# Reading the interface of a minibinder against RidA

The target is RidA, a bacterial enamine deaminase. Its site is a stretch of helical surface flanked by loops and the C-terminal tail. The binder is a 68-residue miniprotein that lays two helices across it.

Target sequence: MVGNARSIEKKATYWGVPWEEAYGYAQAVLVGNDIYVSGQLSHDSSGNLVAPAALDAGGRPRDFSMMEAQMRVTYENLSAILARFGATLDNVVEETLYVLDVDAAFAAAGTVRKEAYGTERPQCASNLIGVSRLAMAPQLIEIACKAVLRPAAAA

Starting binder: GLSEEEYREIIRKRIKSLKKYYKKVKALYDRWIKNSDDKERKKELKEQKKETLDAIKERIKELKAELQ

Predicted structure:
């Protein structure tokens, strides 16, 4: 029918953490075979930050010693959100690491990323970008990604 | 190009990897549920666990259909 409106069919998923409702977004969205994943952080199941940086008097991280620990938990959360659609990190085609300190993140990334992707040579485009602040004051890293599901075989 | 048997072996390897991943995701959710003190949050996590594990099972089922 000519009057039928067409829209993109989306399947969204959520952690159920408080800031989802306050900000108004989905943790990940599937469209066809493409998964768009909002930046993940090192939160636990209740939304509390794991391995938070200690803060100075001005409310800024005192140092970046927690970068590696936050990165590991963030990749765990990325894996868990991708699993909502039956995907793994092997489905990731592009990632962006937003970090408060590029040198600290680069020092950790080689080990952590190879462990997370399960290979010495991840087939993943990767951007490592320094930023001045992330959403939570003790947060040092956030990772967003795009993943692609393998198309189902034709019948 | 790949022979039919080479392609089928790739599919079998992917299925094996997804079964291992299923166990990892199950263990993660079991830990999250155990560590939650809130009854309503536990219920939400159990629902998330079921949905997530079912999604992995569905991907395994799709790959198995390619071997038929």
């Amino acid at each position: 029918m000519v009057g039928n409106a067409r829209s993109i069919e989306k399947k969204a998923t959520y952690w159920g953490v408080p800031w989802e409702e306050a900000y108004g977004y989905a943790q990940a969205v599937l469209v066809g075979n493409d998964i768009y994943v909002s930046g993940q952080l090192s939160h636990d199941s209740s939304g509390n930050l794991v391995a938070p940086a200690a803060l100075d008097a001005g409310g800024r991280p005192r140092d970046f010693s927690m970068m590696e620990a936050q990165m590991r938990v963030t990749y765990e959360n990325l894996s868990a959100i991708l699993a909502r659609f039956g995907a793994t990190l092997d489905n990731v085609v592009e990632e962006t690491l937003y970090v408060l300190d590029v040198d600290a993140a680069f020092a950790a990334a080689g080990t952590v990323r190879k462990e997370a992707y399960g290979t010495e040579r991840p087939q993943c485009a990767s951007n490592l970008i320094g930023v001045s602040r992330l959403a939570m004051a003790p947060q040092l890293i956030e990772i967003a990604c795009k993943a692609v599901l393998r198309p189902a075989a034709a019948a | 190009g790949l022979s039919e048997e080479e392609y089928r072996e790739i599919i079998r390897k992917r299925i094996k990897s997804l079964k291992k991943y299923y166990k990892k995701v199950k263990a993660l959710y079991d830990r999250w549920i155990k560590n939650s003190d809130d009854k309503e949050r536990k219920k939400e996590l159990k629902e998330q666990k079921k949905e997530t594990l079912d999604a992995i099972k569905e991907r395994i089922k799709e790959l198995k259909a390619e071997l038929q």

All structures and outcomes here are computed predictions, untested by experiment. Each variant is compared with its parent, the best design up to that point.

## Arg31Tyr

Would the binder hold the target more firmly with Arg31Tyr? No, it is predicted to hold less firmly. In the parent, Arg31 on helix 1 forms a salt bridge with the target's Glu76. The variant has no reliable pose, so its contacts are unknown, but a neutral tyrosine cannot supply that charge pairing.

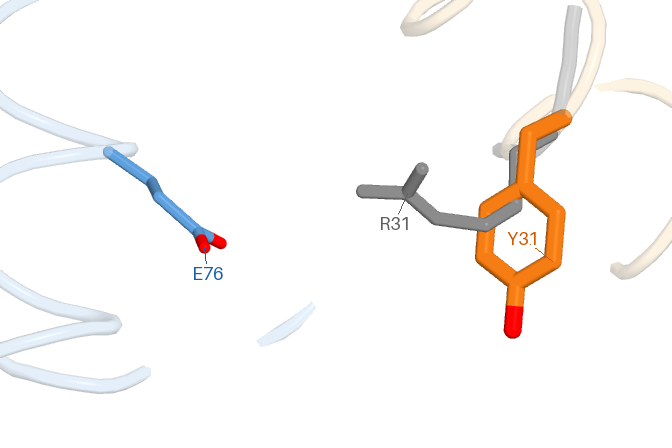
Arg31Tyr near Glu76, with the old side chain in gray, the new one in orange and target residues in blue. Dashes in these pictures mark polar contacts in a single prediction; only those that persist from model to model count as bonds in the text.

## Arg31Asn

Does Arg31Asn impair binding? Yes, predicted binding suffers, and the pose is again uncertain. Asparagine is polar, but short and uncharged. With both an aromatic ring and a small amide faring worse, the target's Glu76 probably favors a positive partner.

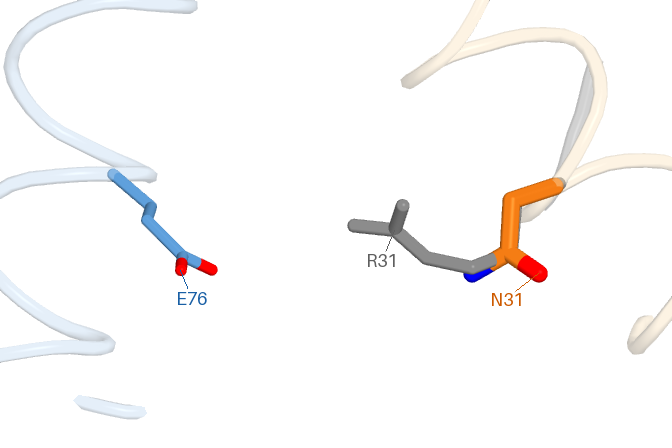
Arg31Asn near the target's Glu76.

## Leu28Glu

Does the Leu28Glu variant retain less affinity than the parent? Yes, far less is predicted. Leu28, on helix 1, rests against the target's Glu76. No dependable pose emerges, but putting an acid beside another acid plausibly trades packing for repulsion.

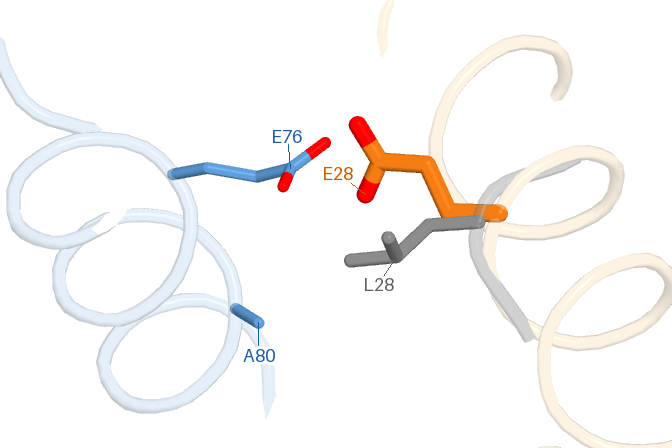
Leu28Glu overlaid on the parent's pose, with the target's Glu76 and Ala80.

## Thr52Leu

What happens to binding with Thr52Leu? It becomes much weaker in the prediction. Thr52, on helix 2, fits against the target's Ala83 and Arg84 and hydrogen-bonds to the latter. Leucine is larger and has no hydroxyl. Either difference could matter, and the variant's placement is too uncertain to tell which.

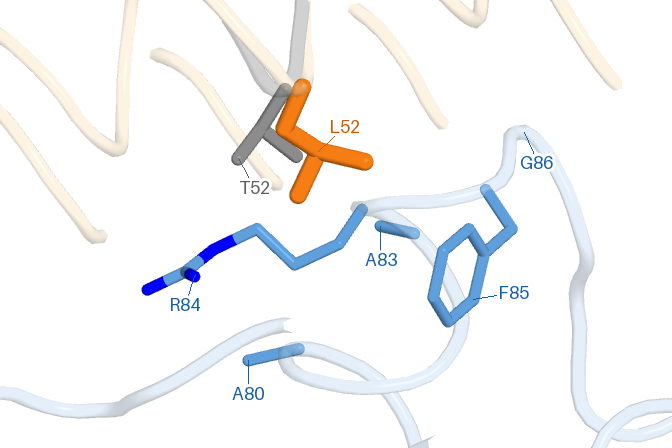
Thr52Leu overlaid on the parent's pose, with target residues including Ala83 and Arg84.

## Lys20Arg

Is Lys20Arg enhancing, neutral or detrimental? It is predicted to be strongly enhancing. Lys20, on helix 1, has no lasting contact, and the arginine only grazes the target's loop-side stretch from Glu115 to Gly118.

More changes nearby. The binder's Ser17 gains a hydrogen bond to Asp90, Leu18 meets Thr88, and Tyr21 meets Leu89 while giving up Ala83 and its bond to the Ser79 backbone. The binder's Arg14 also no longer sits near the like-charged Arg150. The gain may therefore come from helix 1 settling differently. This variant becomes the parent.

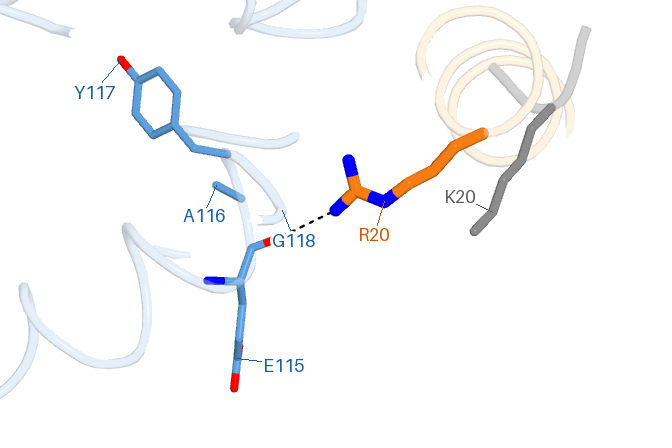
Lys20Arg with the target's Glu115, Ala116, Tyr117 and Gly118.

## Arg41Gln, Ala55Arg and Glu66Asp

What is the expected effect of Arg41Gln, Ala55Arg and Glu66Asp together? They are expected to diminish binding greatly. All lie on helix 2. In the parent, Arg41 hydrogen-bonds to the target backbone at Trp15 and Ser45, Ala55 brushes Ala83, Arg84 and Gly86, and Glu66 pairs with Arg150. Two side chains get shorter, and a bulky positive one arrives near Arg84. The pose is unresolved, and no single replacement can be blamed.

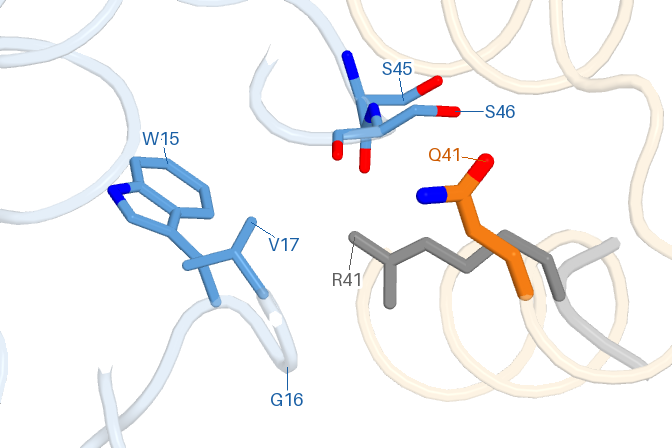
Arg41Gln overlaid on the parent's pose, with target residues including Trp15 and Ser45.

## Ser17His

Would Ser17His give a firmer hold? No, the modelled hold is far weaker. On helix 1, serine's hydrogen bond to the target's Asp90 gives way to a histidine bond to Thr88. Meanwhile the binder's Tyr21, Leu28 and Trp32 lose packing against Leu89, Ala80 and Asp44, respectively. The larger ring may disturb the whole helix's fit, despite finding a partner.

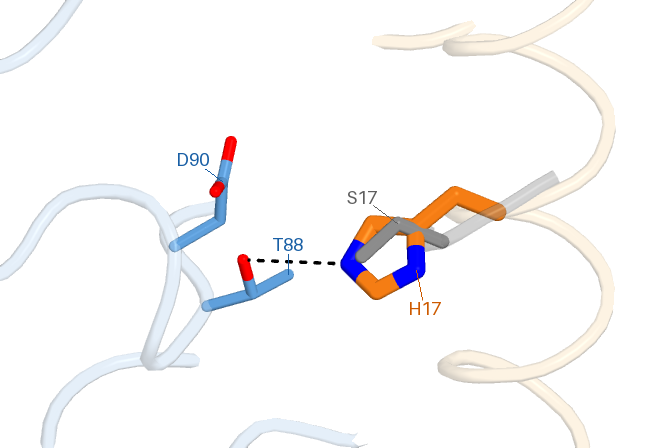
Ser17His with the target's Thr88 and Asp90.

## Leu28Ile

Does Leu28Ile impair binding? Yes, according to the prediction. Leucine now touches the target's Glu76 and Ala80, whereas isoleucine keeps only Glu76, and the binder's Trp32 loses Asp44. Isoleucine branches closer to the backbone, so shape seems to matter here as well as charge.

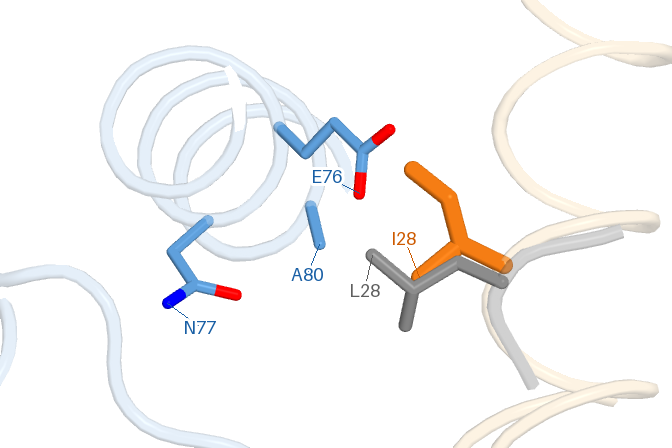
Leu28Ile with the target's Glu76, Asn77 and Ala80.

## Lys13Arg, Ile56Val and Glu66Leu

Does the variant with Lys13Arg, Ile56Val and Glu66Leu retain less affinity? No, it is predicted to have more. Where Lys13 on helix 1 has no stable partner, arginine lies against the target's Asp90 and forms a salt bridge. On helix 2, Val56 keeps isoleucine's contact with Ala83, while Leu66 gives up glutamate's contacts with Arg150 and Ala153.

Elsewhere, the binder's Ser17 switches from Asp90 to Thr88, Tyr7 trades its Arg150 bond for packing on Ala153, and Leu28 loses Ala80. The new salt bridge is an appealing explanation, but the three effects cannot be separated. All three replacements are carried forward.

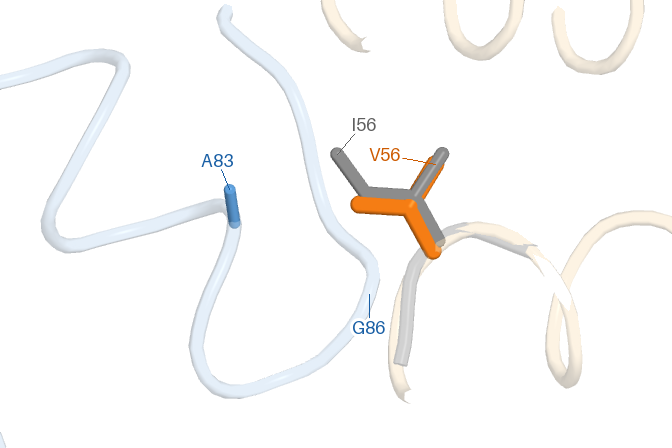
Ile56Val with the target's Ala83 and Gly86.

## Leu2Gly

What happens to binding with Leu2Gly? Predicted binding falls sharply. Leu2, in the binder's N-terminal loop, shares a backbone hydrogen bond with the target's Ala155. Glycine could make that bond in principle, yet does not hold it. The binder's Tyr7 also leaves Ala153, and Arg13 and Arg14 both lose their salt bridges to Asp90. A more flexible terminus may loosen this entire end of the interface.

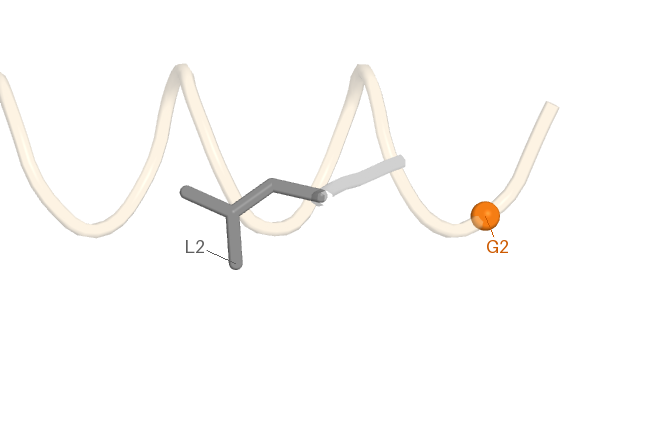
Leu2Gly with the parent overlaid on the variant's pose, and no target residue near enough to draw.

## Arg13Leu

Is Arg13Leu enhancing, neutral or detrimental? It is computed to be detrimental. Leucine keeps neither the packing nor the salt bridge with the target's Asp90. The binder's Ser17 also loses its bond to Thr88, and Arg20 loses one it makes in the parent to the Glu115 backbone. This supports a role for Arg13, whose reach and charge together may steady helix 1.

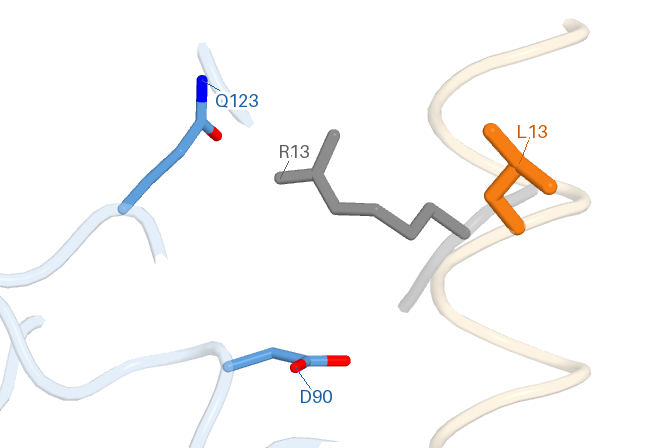
Arg13Leu with the target's Asp90 and Gln123.

## Glu4Asp, Arg14Lys and Ala55Gly

What should we expect from Glu4Asp, Arg14Lys and Ala55Gly? A large drop in binding is expected. The binder's Glu4 has no regular partner and Ala55 only light contact, but Arg14 pairs with the target's Asp90, bonds to the Leu149 backbone and rests on Pro151. Lysine offers fewer hydrogen-bonding options, and glycine may destabilize helix 2. With several changes and no trustworthy pose, both explanations remain tentative.

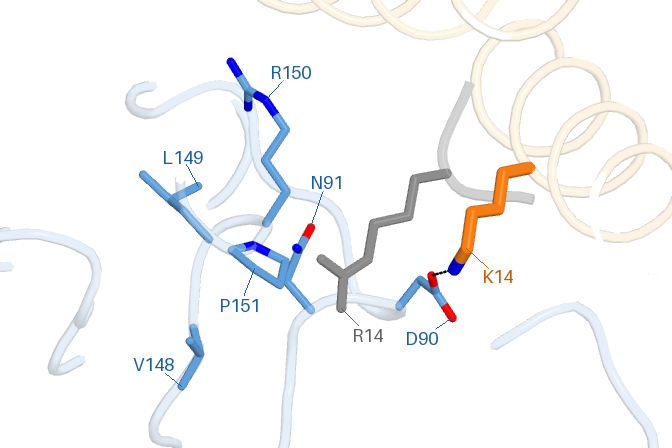
Arg14Lys with target residues including Asp90, Leu149 and Pro151.

## Ile10Pro, Ser17Asn and Leu45Tyr

Would Ile10Pro, Ser17Asn and Leu45Tyr tighten the hold? No, it is predicted to be much looser. In the parent, Ile10 skims the target's Pro151, Ser17 bonds to Thr88, and Leu45 on helix 2 sits against Ser45. Proline could break helix 1 and tyrosine could crowd the target's loop, but the variant cannot be placed with confidence.

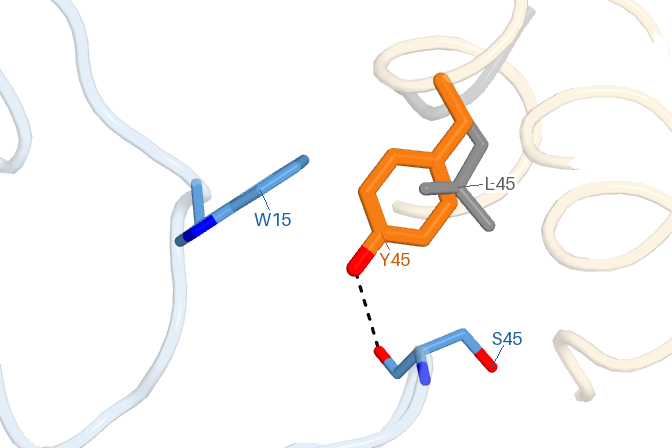
Leu45Tyr with the target's Trp15 and Ser45.

## Ser17Asn

Does Ser17Asn alone impair binding? Yes, predicted binding weakens, though less than in the triple variant. Serine's bond to the target's Thr88 dwindles to faint contact with Thr88 and Asp90, and the binder's Arg20 loses the Glu115 backbone. Taken with the histidine result, this suggests that position 17 needs to be small as well as polar.

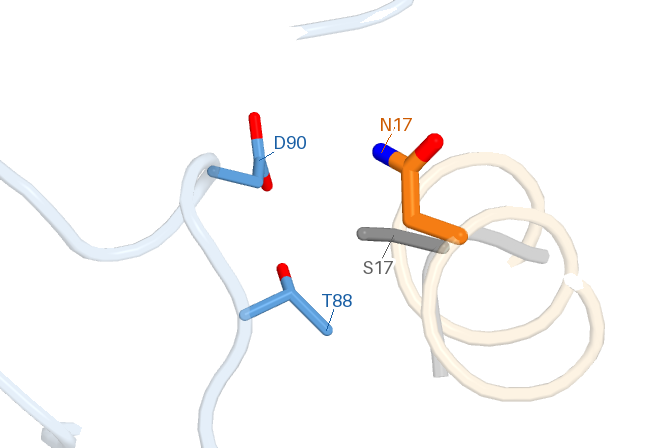
Ser17Asn with the target's Thr88 and Asp90.

## Glu4Ile, Gln48Tyr and Glu62Phe

Does the variant with Glu4Ile, Gln48Tyr and Glu62Phe retain less affinity? Yes, much less is predicted, and its pose is uncertain. Neither of the binder's glutamates makes a persistent contact. Gln48, on helix 2, links the target's Trp15 backbone and Arg84 through hydrogen bonds, an arrangement a rigid ring would struggle to copy. It is the likeliest suspect, though it is not tested alone.

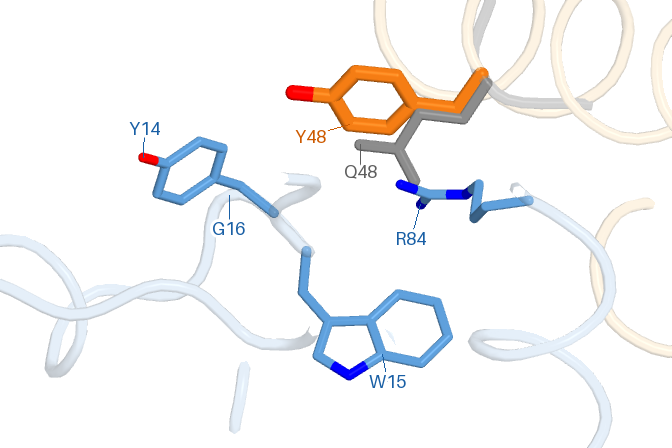
Gln48Tyr overlaid on the parent's pose, with the target's Tyr14, Trp15, Gly16 and Arg84.

## Tyr21Thr

What happens to binding with Tyr21Thr? It improves in the prediction. Tyr21, on helix 1, lies against the target's Ser79, Thr88 and Leu89 and bonds to the Ala116 backbone. Threonine keeps only Thr88. However, the binder's Ser17 now also nestles against Thr88, and Val25 shifts from Ala83 to Ala80. The smaller side chain may let the helix sit better, although the contacts alone do not explain the gain. The replacement is kept.

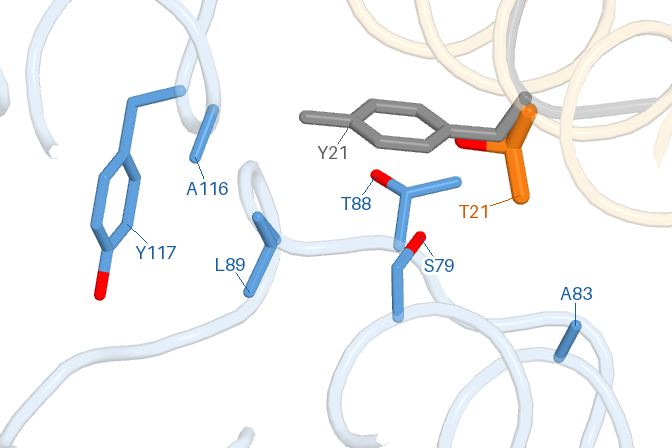
Tyr21Thr with target residues including Ser79, Thr88, Leu89 and Ala116.

## What the predictions favor against RidA

The best design carries Lys13Arg, Lys20Arg, Tyr21Thr, Ile56Val and Glu66Leu. It is predicted to bind far better than the start, with a confidently modelled interface.

Final binder: GLSEEEYREIIRRRIKSLKRTYKKVKALYDRWIKNSDDKERKKELKEQKKETLDAVKERIKELKALLQ

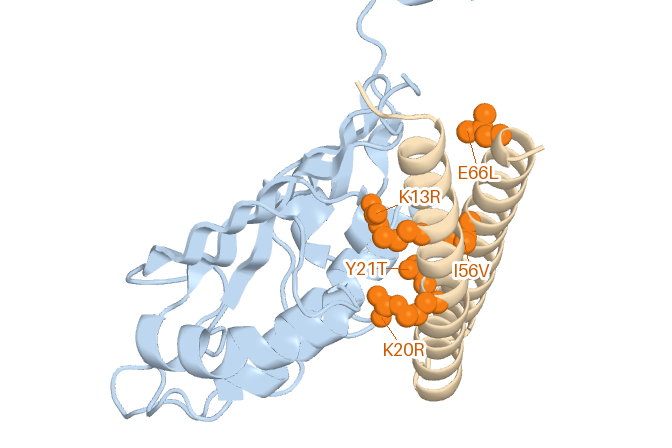
The final complex, with the target in pale blue, the binder in pale orange and side chains that differ from the start as orange spheres.

On helix 1, the predictions favor arginines at 13 and 14 facing the target's Asp90, at 31 facing Glu76, and at 20 reaching the backbone of Glu115 and Ala116. Around the target's Thr88, they favor compact Ser17 and Thr21 alongside Leu18. Leucine is preferred at 28, while Leu2 and Tyr7 hold the target's tail.

On helix 2, they favor a small hydroxyl-bearing residue at 52, beside the target's Arg84. The binder's Gln48 and Arg41 supply hydrogen bonds to the Trp15 region, though their replacements are only tested in groups.

The predictions argue against an acid beside the target's Glu76, neutral residues at binder positions 13 and 31, extra bulk at 17 or 52, and glycine at 2. They also favor judging each replacement by the whole interface, since a side chain with fewer contacts of its own can still give a better design.